# Substitutions in a minibinder against an Asgard nucleotidyltransferase domain

The target was a polymerase beta nucleotidyltransferase domain-containing protein from the Asgard archaea, possibly represented by a single domain. Its site spanned a few strands and the neighbouring helices and loops, which faced two helices of a 74-residue minibinder.

Target sequence: MERKLLERLKKDFSKLAKDPEVLAILLYGSHARGEASSRSDIDICIVAPKTKDQVELLRKAWREVGGKYDLWLFEELPLYIQAEIIDTHKVVYCKDLPELFEYFYPYRKRIAEFRYRQKMALGDGLDS

Starting binder: NLEKELEKAFRLMLKIIMILVKIEKLIEYDEHGDKENKEIIKELIKRFFRKVKELPKLAKKIEKKIEEEIKRKQ

The two are predicted to dock like this:
Amino acid sequence: MERKLLERLKKDFSKLAKDPEVLAILLYGSHARGEASSRSDIDICIVAPKTKDQVELLRKAWREVGGKYDLWLFEELPLYIQAEIIDTHKVVYCKDLPELFEYFYPYRKRIAEFRYRQKMALGDGLDS
Amino acid sequence: NLEKELEKAFRLMLKIIMILVKIEKLIEYDEHGDKENKEIIKELIKRFFRKVKELPKLAKKIEKKIEEEIKRKQ
Repeated sequence: MERKLLERLKKDFSKLAKDPEVLAILLYGSHARGEASSRSDIDICIVAPKTKDQVELLRKAWREVGGKYDLWLFEELPLYIQAEIIDTHKVVYCKDLPELFEYFYPYRKRIAEFRYRQKMALGDGLDS
Repeated sequence: NLEKELEKAFRLMLKIIMILVKIEKLIEYDEHGDKENKEIIKELIKRFFRKVKELPKLAKKIEKKIEEEIKRKQ
């Protein structure tokens, strides 16, 4: 099931993957977690840290795949969703895996700090 | 459990808000009447309403679980 979806995604995003601004295209959300139903959104994150125009890149992606997928740029998303993406993503396309890991590193640090503070605030005084 | 339902609610609320933010950005970008932006905005509006319709059921689940948790700790 996940393998067939991933193969379909690789075909659908093949043109966008050629855009030099695109570092990665990632599947996340319930489908990446293996929790999806037939009615679940198909959540796609485009990682393009050097894009000069985020809206134009989104419009380009929309021209190529239309309304089939819930499309987001990584930097548009709140930290909570960025954390989910980093933790659970499946790779549809990646230009350079070391570069993607390096790009995620400062986010991993911010997420770790957030989770530590949350744990200290809740775990000391509350059951989990 | 309650924490899992709260996480679902938080994700749903964030998605709803981000859809509105994206719509606003596209409206500002489309000062010149771009057809393509209008098609994207129309689809985002449909998604917004679809997600909003999920809220009452989730809210009711959370209310019930909170009540159960309060009773259990008394």

All structures and outcomes came from computational prediction, and real binding may differ. Each mutant was made from, and compared with, the best design so far, termed the baseline.

## The target's Y80, W72 and W62 surfaces

The interaction between the target and the R11Q/K22Y variant was predicted to be essentially unaffected, and the baseline stayed. On binder helix 1, Q11 still lay against target Y80, exchanging a like-charge approach to target R33 for a hydrogen bond to target E84. Y22 kept the packing on target L58 and W72 but lost the salt bridge to target E76, and its backbone hydrogen bond partner shifted from target L71 to L73. Gains and losses may have cancelled.

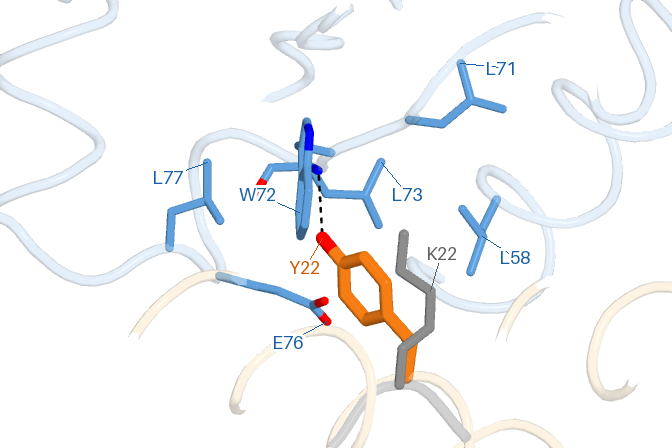
K22Y near target L58, L71, W72, L73 and E76, with the old side chain gray, the new one orange and target residues blue. Only one of the repeated predictions is pictured each time, with dashes for its possible hydrogen bonds; the discussion ignores those that don't recur across predictions.

Incorporating I40A/E43L was expected to reduce affinity sharply, so the pair was discarded. Both original helix 2 residues had rested on target W62, with I40 also touching target R59. The mutant could not be placed reliably, leaving its contacts unknown, although alanine would plausibly cover the tryptophan poorly.

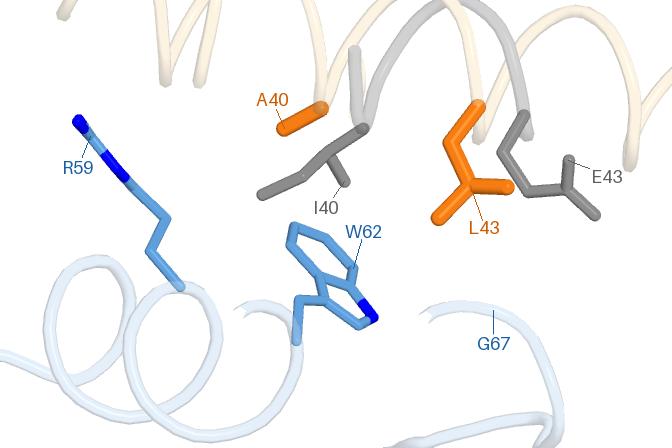
I40A and E43L with target R59, W62 and G67.

With F10I/R11E installed, the binder was modelled as roughly equivalent, and neither substitution was kept. I10 packed on target Y80, as the phenylalanine had. E11 lost its contact with that ring and replaced one like-charge neighbour, target R33, with another, target E84. Flanked by opposite charges, position 11 may have suited neither sign especially well.

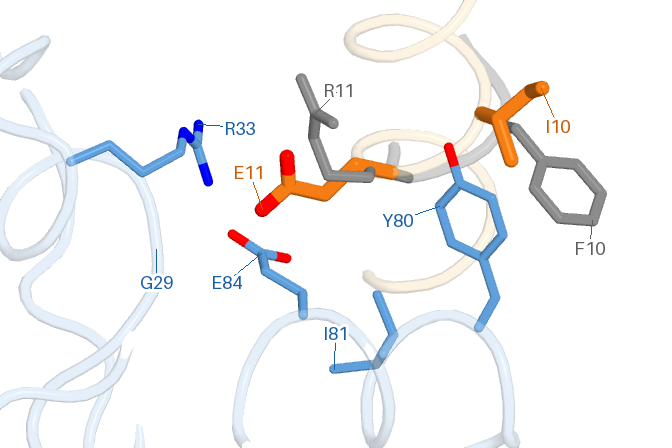
F10I and R11E near target R33, Y80, I81 and E84.

Variant F10T/M18A had higher predicted affinity and became the baseline. T10 still touched target Y80. M18 had spread across target W72, E76 and P78, whereas A18 touched only W72. Binder K15 gained a hydrogen bond to target Y28, a salt bridge to target D70 and packing on W72. Smaller side chains may have let helix 1 settle more favorably, but neither substitution was tested alone.

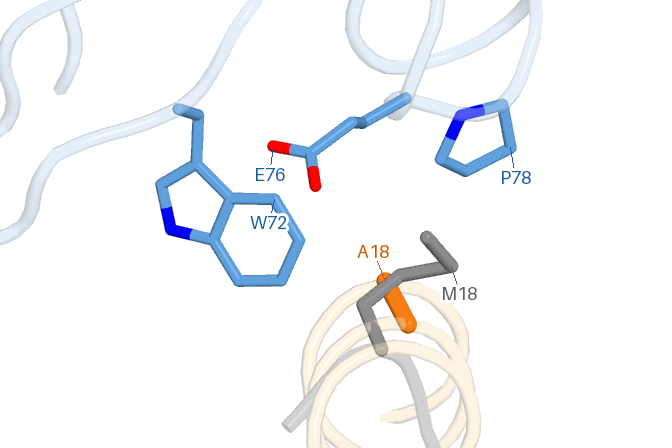
M18A with target W72, E76 and P78.

## Around target R59–R63 and Y80

R11K/E36Y appeared strongly detrimental to predicted binding and was rejected. K11 remained on target Y80 and formed a salt bridge to target E84. On helix 2, Y36 lay against target W62 and R63, giving up the glutamate's salt bridges to target R59 and R63 along with its packing on R59. The bulky ring may have fitted poorly, though its effect was not isolated.

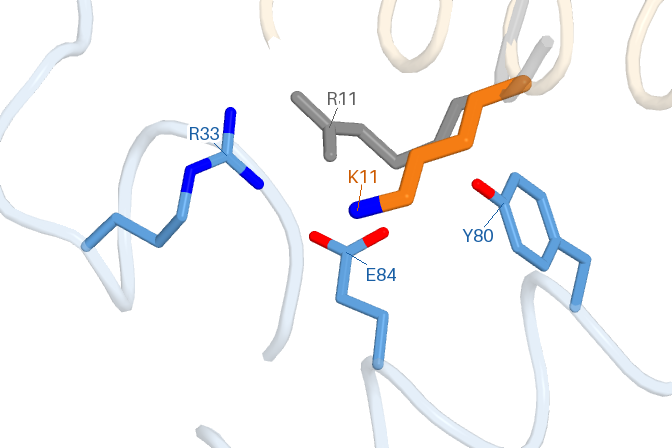
R11K with target R33, Y80 and E84.

The modelled interaction between the target and the E3K/E36I variant benefited, making this the new baseline. Binder position 3 had no persistent target contact in either form. I36 also sacrificed the salt bridges, but packed on target R59, W62 and R63, while binder E39 gained contact with W62. Arginine has a nonpolar stem, so an aliphatic residue plausibly suited this outwardly charged patch.

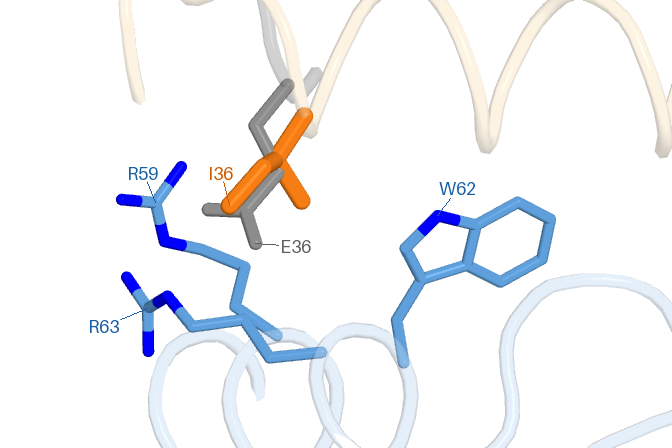
E36I with target R59, W62 and R63.

Incorporating R11A/R50M was predicted to weaken binding, and the baseline was retained. A11 still touched target Y80. On helix 2, M50 only grazed target D41, with which R50 had formed a salt bridge, and binder K51 lost its bridge to the same aspartate. Leaving this acidic loop residue without those partners was a likely cause.

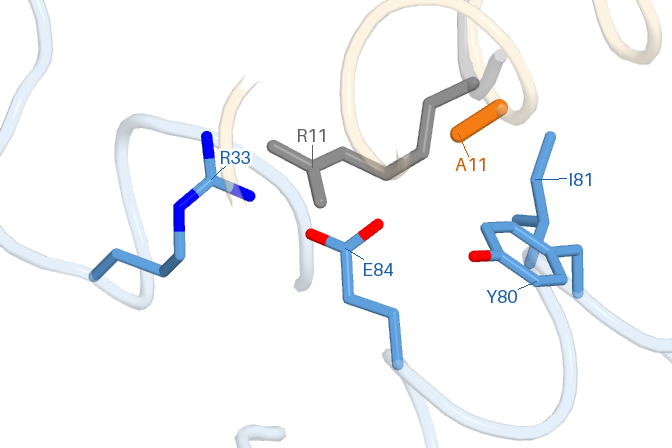
R11A with target R33, Y80, I81 and E84.

## Target V55 and the W72–W62 region

With K3E/K25Y installed, the binder was computed to be comparable, and the baseline stood. On helix 1, Y25 preserved the lysine's packing on target V55 but not its hydrogen bond to target Q54. New contacts from binder L26 to V55 and binder I40 to target L58 may have compensated. Position 3 again made no lasting contact, and its uneventful reversal hinted that I36 had driven the earlier gain.

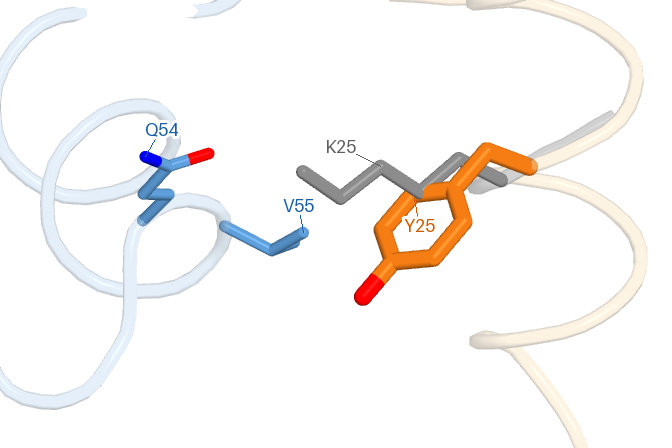
K25Y with target Q54 and V55.

Predicted affinity was much lower for A18G/R50M, which was set aside. G18 scarcely reached target W72, on which the alanine methyl had packed, and M50 again lacked the salt bridge to target D41. The drop exceeded that of R11A/R50M, suggesting an added cost from glycine, which offers no side chain and tends to destabilize helices.

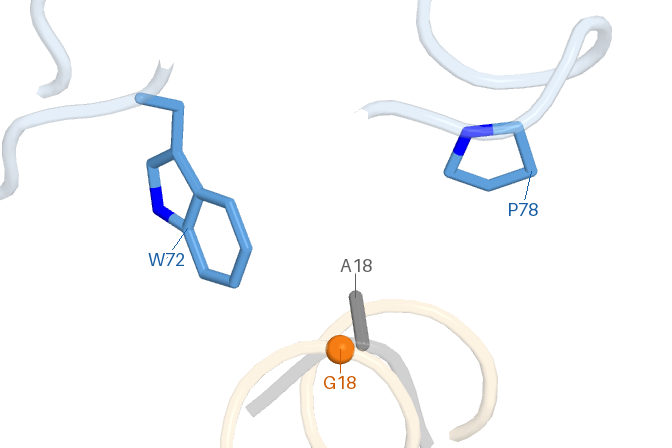
A18G with target W72 and P78.

I40L/K73R appeared unfavorable for modelled binding and was not adopted. L40 stayed on target W62 but touched target L58 instead of R59, and binder E39 lost its packing on W62. Binder position 73 only brushed the target's C-terminal tail before and after. The different branching of leucine was therefore the likelier explanation.

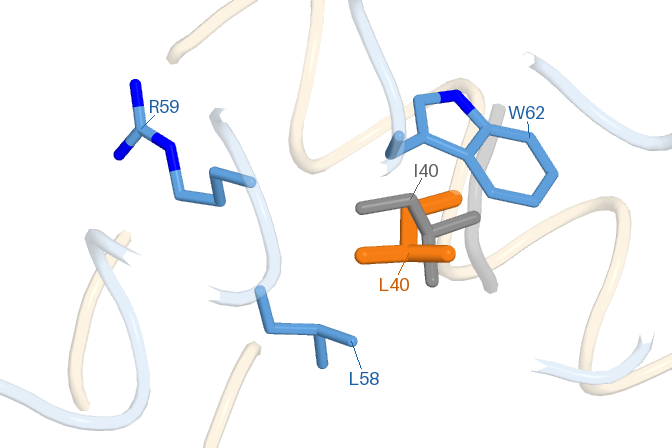
I40L with target L58, R59 and W62.

## The binder's C-terminus and the helix 1 face

The computed interaction between the target and the E69I/K73L variant was little changed, so the baseline remained. Binder E69 and K73 had made only glancing contact with the target's tail, around G125 and S128, and their nonpolar replacements made no stable contact. This end of helix 2 seemed to contribute little.

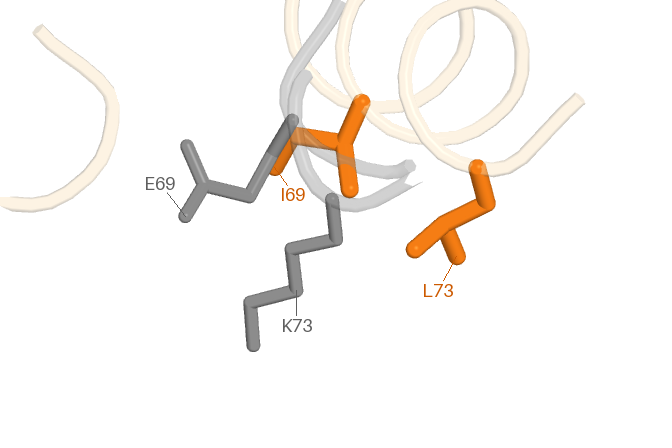
E69I and K73L, with the old binder overlaid on the new pose and no target residue near enough to draw.

Incorporating K15M/I36L was not expected to alter affinity appreciably, and neither was carried forward. M15 retained the packing on target W72, L77 and I81 but lost the hydrogen bond to target Y28 and the salt bridges to target D43 and D70. L36 touched the same target residues as I36. The nonpolar stem of K15 may have mattered more than its charge, or a new salt bridge from binder R11 to target E84 may have offset the loss.

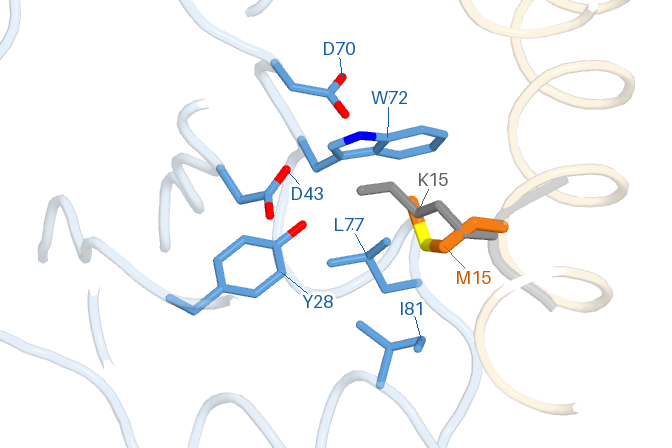
K15M with target Y28, D43, D70, W72, L77 and I81.

With L14H/E39D installed, the binder was predicted to perform about equally, leaving the baseline in place. H14 kept the leucine's contacts with target P78 and Y80 and added target I81. The shorter D39 still packed on target W62 but no longer hydrogen-bonded to it. Both positions seemed tolerant while their packing persisted.

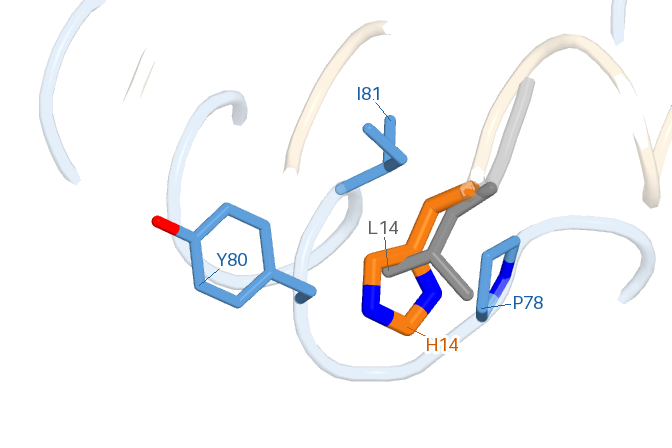
L14H with target P78, Y80 and I81.

## The D53 and D41 loops and the W72 strand

Variant Y29R/E43D showed higher computed affinity and replaced the baseline. Near the end of helix 1, Y29 had hydrogen-bonded to target D53 and E56. R29 formed a salt bridge with D53, stayed on target V55 and made a backbone hydrogen bond with target R59, despite their like charges. Binder D43 still rested on target W62, and binder I40 gained contact with target L58. Charge pairing with D53 was a plausible reason, although the two substitutions were not separated.

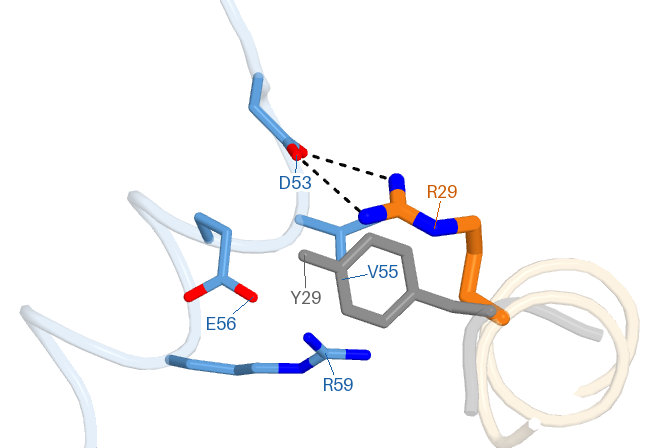
Y29R with target D53, V55, E56 and R59.

R50K/E69K appeared inconsequential for predicted binding and was not retained. K50 preserved the salt bridge to target D41 and added a hydrogen bond to the backbone of target R39, while binder position 69 stayed clear of the target. Taken with the methionine mutants, this suggested that position 50 needed a positive charge, from either arginine or lysine.

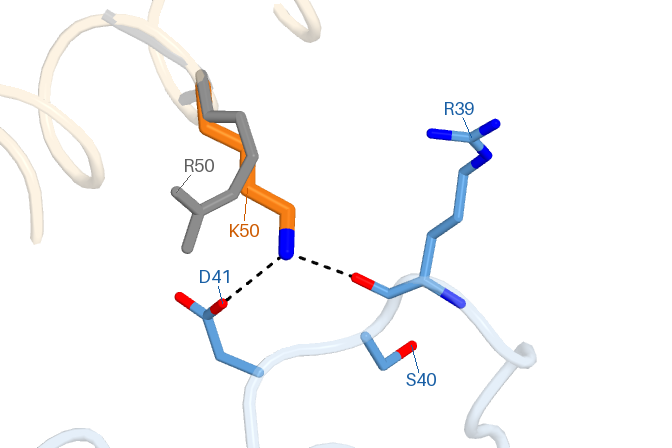
R50K with target R39, S40 and D41.

The interaction between the target and the A18Y/K22Y variant was predicted to suffer greatly, and the baseline held. Y18 lay on target E76 and L77 instead of W72. Y22 also left W72, moving toward target V55 and R59 and losing the salt bridge to E76. Binder K15 lost its links to target Y28, D70 and L77. Since K22Y had been tolerated in an earlier background, crowding by Y18 probably displaced helix 1.

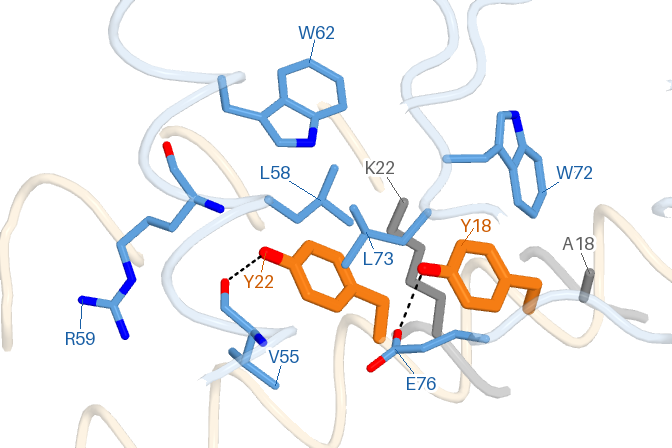
A18Y and K22Y with target V55, L58, R59, W62, W72 and E76.

## What the target favored

The best design carried E3K/F10T/M18A/Y29R/E36I/E43D. It was predicted to bind far better than the starting design, with a confidently modelled interface.

Final binder: NLKKELEKATRLMLKIIAILVKIEKLIERDEHGDKINKEIIKDLIKRFFRKVKELPKLAKKIEKKIEEEIKRKQ

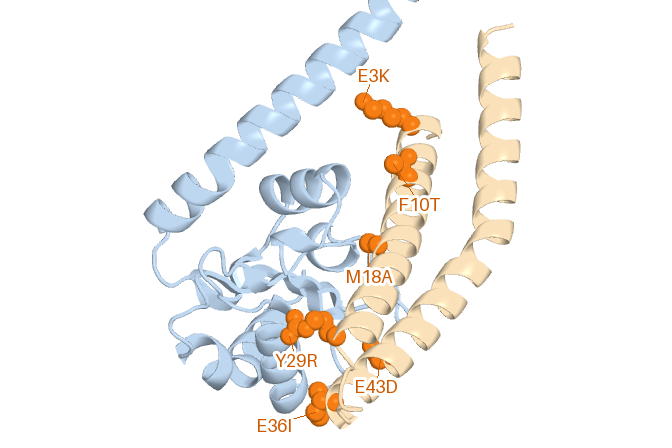
The final complex, with the target pale blue, the binder pale orange and side chains that differ from the start as orange spheres.

On binder helix 1, the predictions favored alanine at position 18 against target W72, supported by I19 and long side chains at 15 and 22. They also favored arginine at 29 beside target D53. Positions 10, 11 and 14, near target Y80, accepted varied chemistry.

On helix 2, they favored a branched aliphatic residue at 36 and isoleucine at 40, covering target W62 and the neighbouring arginines, with glutamate or aspartate at 43. Basic residues at 47, 50 and 51 paired with target D41, and binder R47 also reached target D70. Binder positions 3, 69 and 73 seemed to matter little.

The predictions argued against glycine or tyrosine at 18, tyrosine at 36, alanine or leucine at 40, leucine at 43 and an uncharged residue at 50. Because every mutant carried paired substitutions, these preferences for individual positions remained inferences.